The target was a 3'-5' exonuclease from Chloroflexota, possibly a single domain of the full protein. The binding site took in its N-terminal segment, the faces of several helices, a short stretch of strand and a long loop. The binder was a 124-residue nanobody, and both chains are numbered sequentially, with no antibody numbering scheme.

Target sequence: MTIPSTEPLKQNAIQTAARWIAEKPVYIDTETTGLDKTDEIVEISIVDFDGSLLYSSLVKPSKAIPAETSRIHGITNEMVASSQNWLVQWPTIRNYLYGRTIAAYNAPFDVRMMQQSHAAYKFPWRENFKVVDVLPLYSDYRGVWNPARGSMKYFKLEEAGASFQIALPNAHRSTADSLLTRAVLHAMAGQPY

Starting nanobody: QVQLVESGGGLVQPGGSLRLSCVASGFTFSSFPYTFNGWFRQAPGKEREGLSLIAYYYGTVTSYSDSVKGRFTISRDNAKNTVYLQMNSLKPEDTAVYYCVAEIYVDGLRYGYWGQGTQVTVSS

Co-folded model of the target and the binder:
């Protein structure tokens, strides 16, 4: 199976990355109890447009972190036991996000996890954030067709970082991923990170 | 249920024109921040060939294969939820079954859909 050149998609991705960077976004990443509809945030980091760290915290969830999940991201129930819960931390987190373009790698996941963490405390979600997603943008940048899915291939954040030879940040899990997301966006635009 | 239905195929003489339509149901293209559409074809005894792509992600971007560039044009009418392939200067080698594809991005996942195909025959 053959496809047309994806060079126009790559050029659009480059131009889009530059436009998003010009909006001076914040970059977020979360770690969670799992991937399902009742899972909650256990860590969040917020990195400013210039790469500086605005916020990073463990979050005590309303339910236990499964051991399997802890093996993946390294956050244990003992680590979060003395942390504030999501509801207590939300006013501070919201202040860093309000009025900003929010960038993330697979952004619908992080937004859904914020919504589910609200729901764990029966707290309504009333936010209307501007959110941009680096995952599908990088997919267009790479332009690799997946015939089994009938769609463009998407890549893990680690793969995207490796493709630009970006050194892994020396930071905690979600902070490292937030910094890497920023670096990938900047690299697509040909801008320093 | 998402469905793509092609129409507009048929028999045409070399040098002629056809316009293929691909109507989507079960979702609305303009409701998604990122959508992708394409046209593919398969001639007897050959592998499926991608002809044209159109992407809607903070703008409109098109691409065409060398075999159809300058002769075929992909477009989309959001009001009719329909993707078109305008085929001009048709040649016998354009004889094939033509398929449309659509991709939507929902909740961090990409979903690809294919139509059933429509036959185009170019002969004198």
């Amino acid at each position: 199976m053959t496809i047309p050149s994806t060079e126009p998609l790559k050029q659009n991705a480059i131009q889009t990355a530059a436009r998003w960077i010009a909006e001076k976004p914040v970059y977020i990443d979360t770690e969670t109890t799992g991937l399902d509809k009742t899972d909650e945030i256990v860590e969040i980091s917020i990195v400013d447009f210039d790469g500086s760290l605005l916020y990073s915290s463990l979050v005590k969830p309303s339910k236990a972190i499964p051991a399997e999940t802890s093996r993946i991201h390294g956050i244990t129930n003992e680590m979060v036991a003395s942390s504030q819960n999501w509801l207590v931390q939300w006013p501070t987190i919201r202040n860093y996000l309000y009025g900003r373009t929010i960038a993330a790698y697979n952004a619908p996941f992080d937004v859904r996890m914020m919504q589910q963490s609200h729901a764990a405390y029966k707290f309504p979600w009333r936010e209307n954030f501007k959110v941009v997603d680096v995952l599908p943008l990088y997919s267009d940048y790479r332009g690799v067709w997946n015939p089994a899915r009938g769609s463009m291939k998407y890549f893990k954040l680690e793969e995207a970082g490796a493709s630009f030879q970006i050194a892994l940040p020396n930071a905690h899990r979600s902070t490292a991923d937030s910094l890497l997301t920023r670096a990938v966006l900047h690299a697509m635009a040909g801008q320093p990170y | 249920q998402v469905q793509l239905v092609e129409s507009g195929g048929g028999l045409v003489q070399p040098g002629g024109s056809l316009r293929l339509s691909c109507v989507a149901s079960g979702f609305t293209f303009s409701s998604f921040p990122y959508t992708f559409n394409g046209w593919f074809r398969q001639a007897p005894g050959k592998e499926r060939e991608g002809l044209s792509l159109i992407a809607y992600y903070y703008g409109t971007v098109t691409s065409y294969s060398d075999s159809v560039k300058g002769r075929f044009t992909i477009s989309r009418d959001n009001a009719k939820n329909t993707v078109y392939l305008q085929m001009n200067s048709l040649k016998p080698e354009d004889t094939a079954v033509y398929y449309c594809v659509a991709e939507i991005y929902v909740d961090g996942l990409r979903y690809g859909y294919w139509g059933q195909g429509t036959q185009v025959t170019v002969s004198s």

All structures and effects on binding were predicted, not measured, and may be mistaken. In the starting model, nanobody framework residues F40, E47, R48 and G50 held the target's N-terminus, CDR2 lay along the helix running from target P8 to W20, and CDR3 reached target residues between D133 and Y154. Each round applied its swaps to the incumbent, the best design up to that point.

Round 1 tested G108A in CDR3, and predicted binding was essentially unchanged. The glycine had only grazed target N106, whereas the alanine rested against it and formed a backbone hydrogen bond to it. The closer contact brought no clear advantage, and the starting design remained the incumbent.

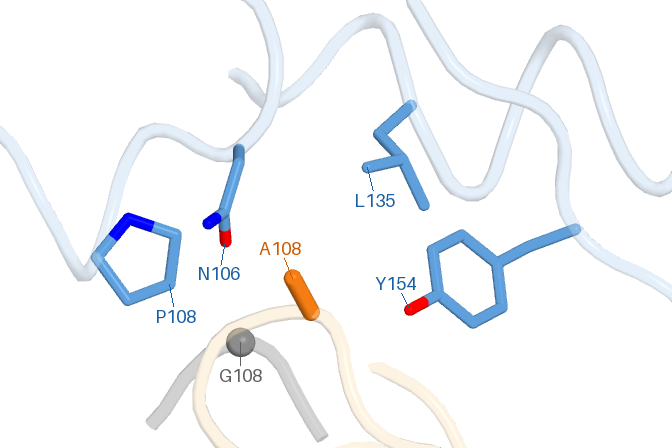
G108A near target N106, P108, L135 and Y154, with the old side chain in gray, the new one in orange and target residues in blue. The close-ups each come from a single predicted structure, whose polar contacts are dashed; a bond that most other predictions lack is treated as absent in the text.

Round 2 combined E103F and D107I in CDR3, and the variant came out behind in the prediction. Binder E103 had hydrogen-bonded to target S151 and to the backbone of M152, while D107 had made only glancing contact with target P108. The variant could not be placed reliably, so its contacts were unknown. A phenylalanine side chain cannot supply those hydrogen bonds, a plausible cost, but the effects of the two swaps could not be separated. Neither was kept.

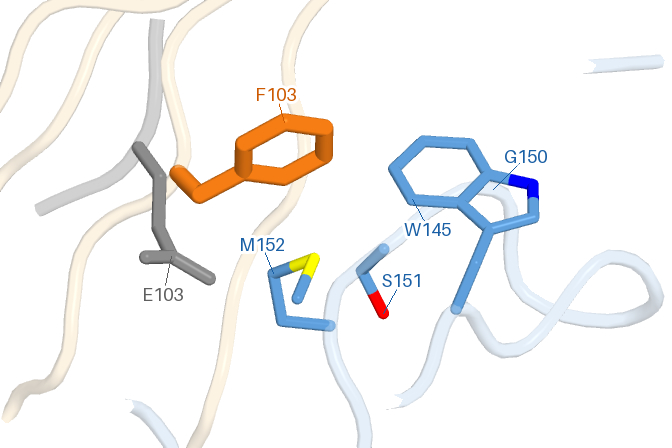
E103F beside target W145, G150, S151 and M152.

In round 3, the CDR3 swap R110L left predicted binding about where it had been. The arginine had hydrogen-bonded to target S139 and lain against M152 and Y154, of which leucine retained only Y154. Elsewhere, binder F36 picked up target M152 and binder V101 picked up target G150. The arginine's charge and hydrogen bond thus appeared dispensable, or else were offset by these gains. The incumbent stood.

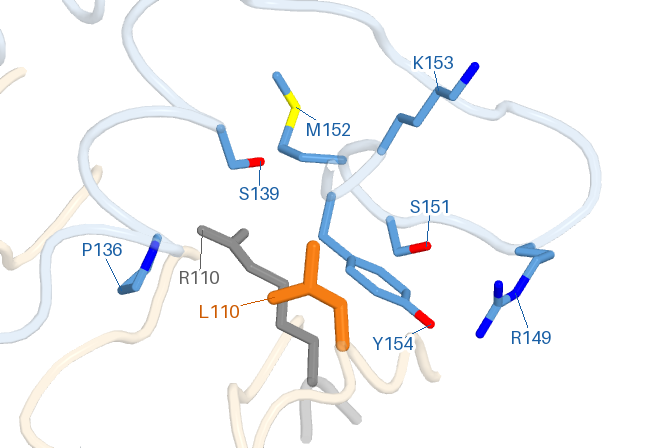
R110L with target S139, M152, Y154 and neighboring residues.

With R110F in round 4, the nanobody was predicted to bind better. Phenylalanine gave up the arginine's contacts with target S139 and M152 and settled against L135, P136 and Y154, while binder E103 added packing against target M152. Since leucine had made little difference here, hydrophobicity alone seemed insufficient, and the broad aromatic ring probably covered this nonpolar patch more fully. R110F was carried forward.

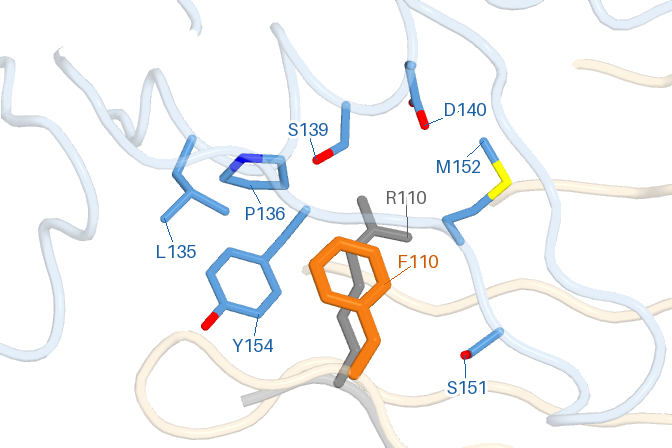
R110F among target L135, P136, S139, M152 and Y154.

Round 5 paired Y105E with F110L in CDR3, and predicted binding was reduced. In the incumbent, Y105 had hydrogen-bonded to target N106 and D133 and leaned on D133, L135 and P136, sharing the last two with binder F110. No dependable pose emerged for the variant. Removing both rings may have uncovered their shared patch, and a glutamate near target D133 may have added charge repulsion. Both swaps were discarded.

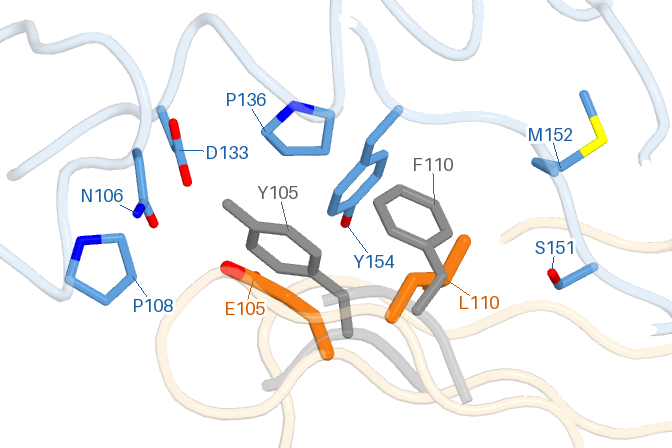
Y105E and F110L with target N106, D133, P136, M152 and Y154.

Round 6 made the CDR2 swap V61N, which came out far behind in the prediction. Valine had nestled against P8, L9 and N12 on the target's N-terminal helix, and with asparagine the position of the nanobody became uncertain. The two side chains are similar in size, so the likely problem was a polar amide at a largely nonpolar contact, where it would shed water with little in return. V61 was retained.

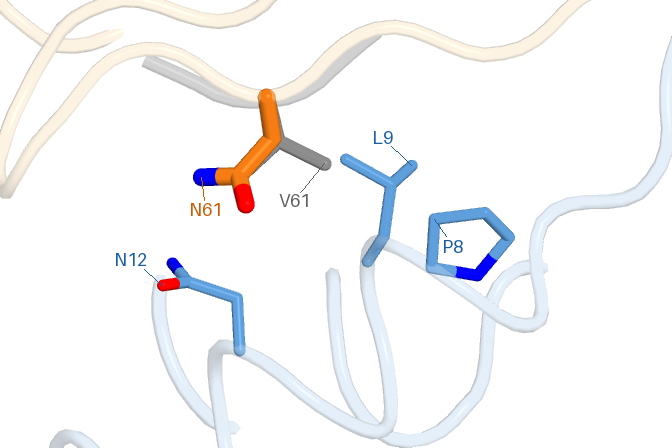
V61N, with the variant laid onto the earlier design's pose, beside target P8, L9 and N12.

Round 7 introduced Y58G and T62V in CDR2, and predicted binding improved. Glycine lost the tyrosine's contact with target W20 but preserved the backbone hydrogen bond to R19, which needs no side chain. Binder T62 had only brushed target P8, and V62 had no consistent partner. Nearby, the backbone of binder Y57 gained a hydrogen bond to target N12. These contacts did not readily explain the gain, although a small adjustment of the loop was possible. Both swaps entered the incumbent.

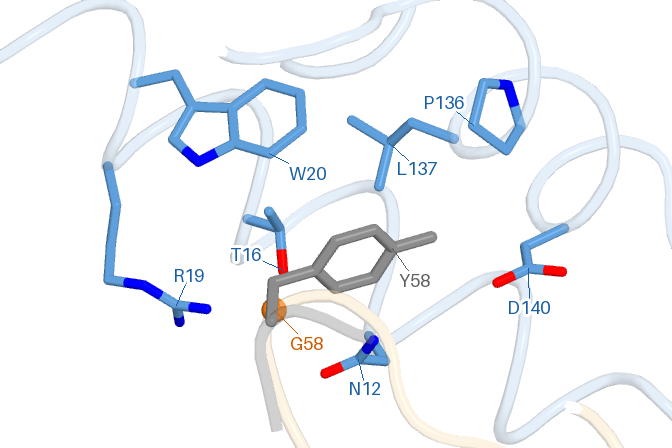
Y58G with target N12, T16, R19 and W20.

In round 8, G58Y restored the tyrosine and E103Q replaced an acid with its amide; the pair came out ahead in the prediction. Y58 lay against target T16 and W20, in place of the glycine's backbone bond to R19. Q103 made the same contacts as the glutamate, touching target S151 and M152 and hydrogen-bonding to the M152 backbone. Binder V101 gained target W145, while F110 lost target L135. The benefit could have come from renewed aromatic packing, from the lower cost of burying a neutral amide, or from both, and both swaps were kept.

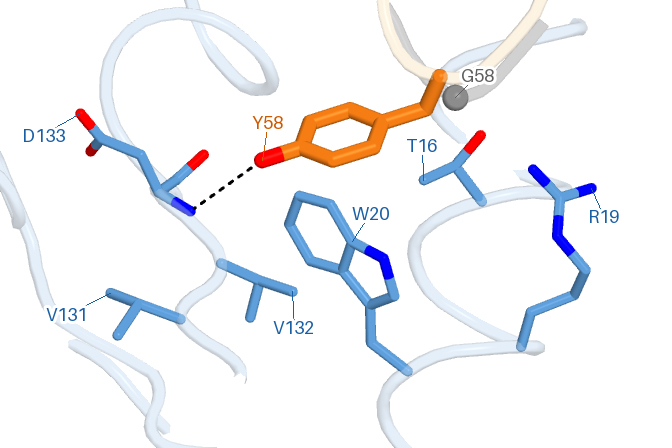
G58Y alongside target T16, R19, W20 and V132.

The Y58R variant of round 9 was predicted to bind far worse. Arginine still reached target W20 but no longer met T16. New contacts elsewhere did not compensate: binder Y34 and R48 hydrogen-bonded to the backbones of target D133 and T2, respectively, and binder S63 met target P8. Because glycine had been tolerated here in round 7, loss of the ring seemed an incomplete explanation, and a positive charge close to target R19 may have been the greater liability. Y58 stayed.

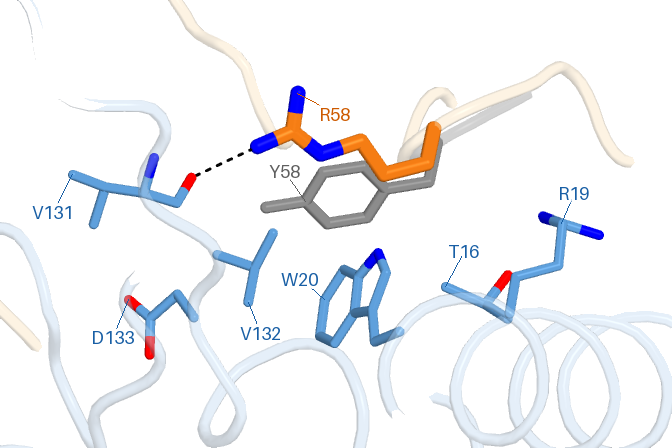
Y58R alongside target T16, R19, W20 and V132.

Round 10 tested F36I in CDR1, and predicted binding improved. Isoleucine touched target W145 and M152 just as phenylalanine had. The differences lay elsewhere, as binder R48 formed a backbone hydrogen bond with target T2, and binder A55 and S63 closed on target L9 and P8, respectively. A more compact hydrophobic residue may have let the nanobody sit closer to the target's N-terminal region while still engaging the long loop. This variant became the incumbent.

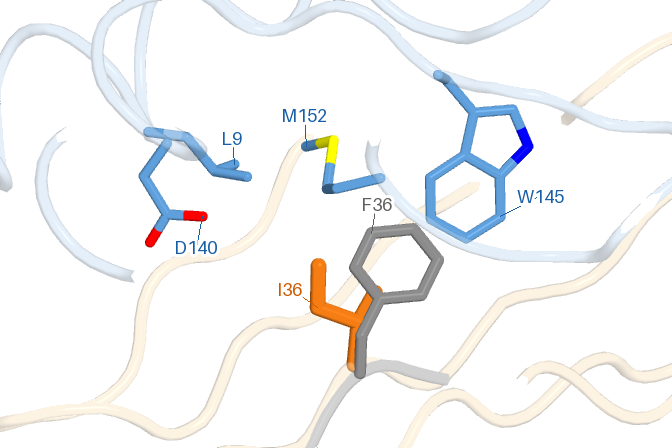
F36I with target L9, D140, W145 and M152.

Round 11 combined V61L and F110V, and predicted binding fell sharply. L61 kept target L9 and N12 but lost P8. In the incumbent, F110 had spanned target P136, S139, M152, K153 and Y154, whereas valine retained only Y154 and the backbone hydrogen bond to R149. Binder Y105 gained target Y154, but binder I36, A55 and S63 lost their packing against target M152, L9 and P8, respectively. Too much bulk at position 61, too little at 110, or both could have unseated the interface. Neither swap was adopted.

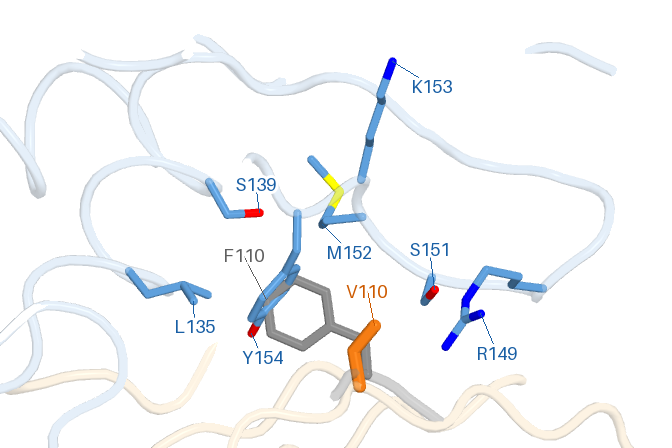
F110V among target S139, R149, M152, K153 and Y154.

In round 12, Y57R in CDR2 and D107I in CDR3 together came out behind in the prediction. Y57 had lain against target W20, P136 and L137 and hydrogen-bonded to the D133 backbone; arginine exchanged all of this for contact and a salt bridge with target D140. At binder position 107, a salt bridge with target R112 gave way to packing against F109 and R112. The new interactions were apparently worth less in sum than the old, although the loss could not be assigned to either swap. The incumbent was unchanged.

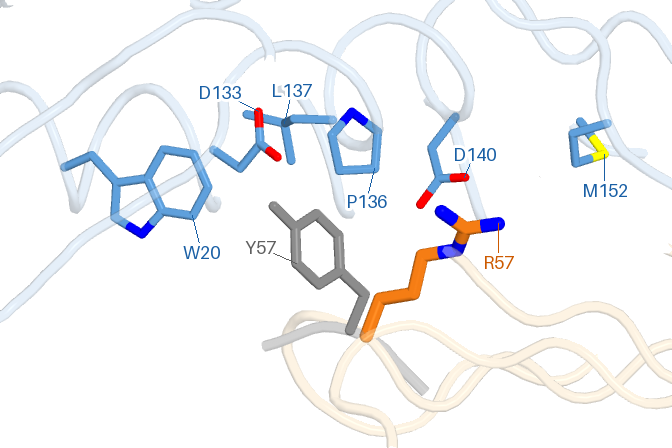
Y57R with target W20, D133, P136, L137 and D140.

With I36T in round 13, the nanobody was predicted to bind worse. Where isoleucine had engaged target W145 and M152, threonine made no lasting contact. Both are beta-branched, but threonine is shorter and polar, probably a poor match for tryptophan and methionine. Together with round 10, this suggested a preference for a nonpolar side chain of intermediate size, and I36 was retained.

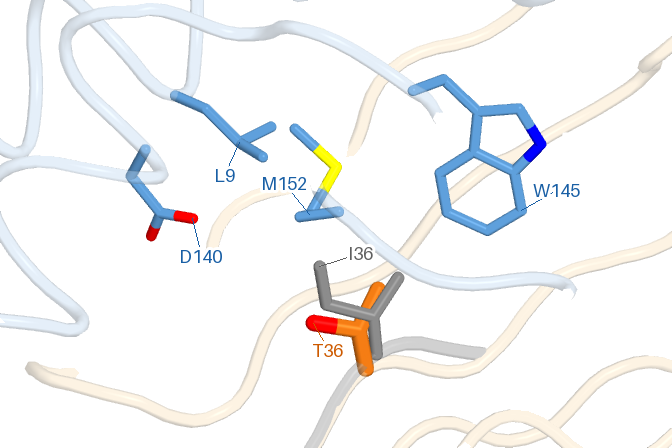
I36T with target L9, D140, W145 and M152.

Round 14 paired Y57F with F110S, and the variant came out far behind in the prediction. F57 preserved the packing against target W20, P136 and L137 but, lacking the hydroxyl, lost the hydrogen bond to the D133 backbone. S110 touched only target Y154, and binder Y105 lost target L135. The more extensive change in contacts was at position 110, in keeping with a need for the ring there, but the missing hydroxyl at 57 may also have mattered. Both swaps were dropped.

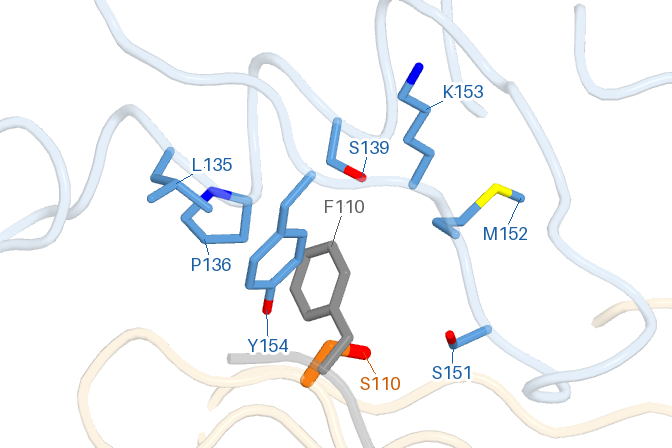
F110S among target L135, P136, S139, M152, K153 and Y154.

Round 15 tested N37V in CDR1 with Q103E in CDR3, and predicted binding was greatly reduced. Neither residue at binder position 37 made a stable target contact, and glutamate reproduced the glutamine's contacts with target S151 and M152, so the local contacts did not explain the result. Farther off, binder A55, Y57 and L109 lost target L9, P136 and Y154, respectively. A penalty for burying charge at 103 would agree with round 8, but N37V could equally have disturbed the nanobody's own structure. The incumbent stood.

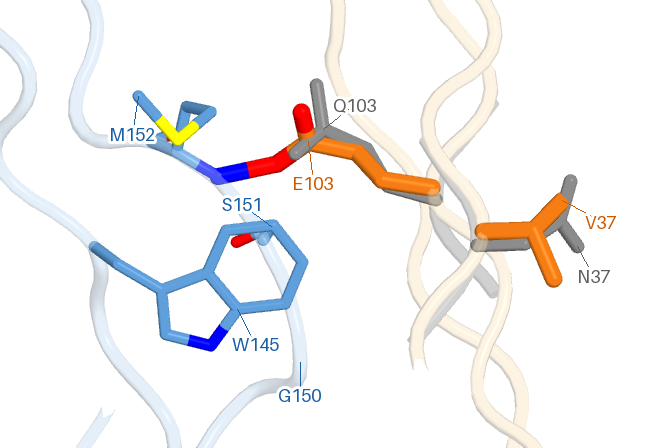
Q103E and N37V with target W145, G150, S151 and M152.

The best design overall was the incumbent from round 10, which differed from the start by F36I, T62V, E103Q and R110F. It was predicted to bind far better than the starting nanobody, and its interface was modelled with confidence.

Final nanobody: QVQLVESGGGLVQPGGSLRLSCVASGFTFSSFPYTINGWFRQAPGKEREGLSLIAYYYGTVVSYSDSVKGRFTISRDNAKNTVYLQMNSLKPEDTAVYYCVAQIYVDGLFYGYWGQGTQVTVSS

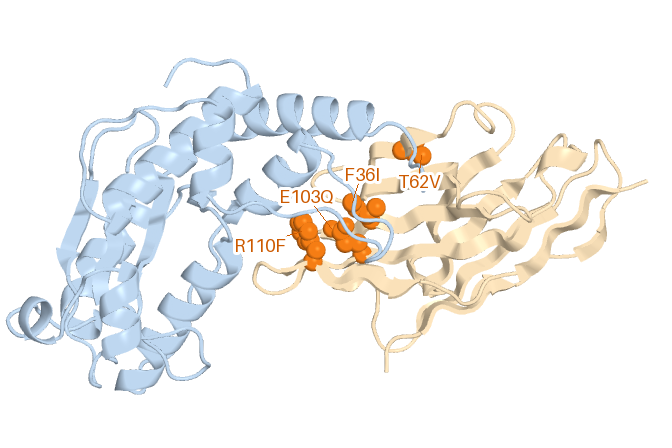
The whole final complex, with the target in pale blue, the nanobody in pale orange and side chains that differ from the start as orange spheres.

Overall, the predictions favored a binder that laid aromatic rings around target P136. Phenylalanine at binder position 110 connected that helix to the loop carrying target M152 and Y154, and it outperformed both arginine and leucine. Binder Y57 and Y105 combined ring packing with hydrogen bonds to target D133, though they were only ever replaced alongside other swaps. Single swaps supported a medium-sized hydrophobic residue at binder position 36 against target W145 and M152, tyrosine over arginine at 58 against target T16 and W20, and valine over asparagine at 61 against target P8, L9 and N12.

Around this core, the framework held the target's N-terminus and binder D107 paired with target R112. At binder position 103, the predictions leaned toward a neutral side chain able to hydrogen-bond to the target M152 backbone, although neither that preference nor the contribution of V62 was isolated. They disfavored polar residues at binder positions 36 and 61, a positive charge at 58, and every combination that shrank F110. Added contacts or a new salt bridge did not by themselves ensure better predicted binding, which appeared to depend more on matching each side chain's size and polarity to the surface it faced.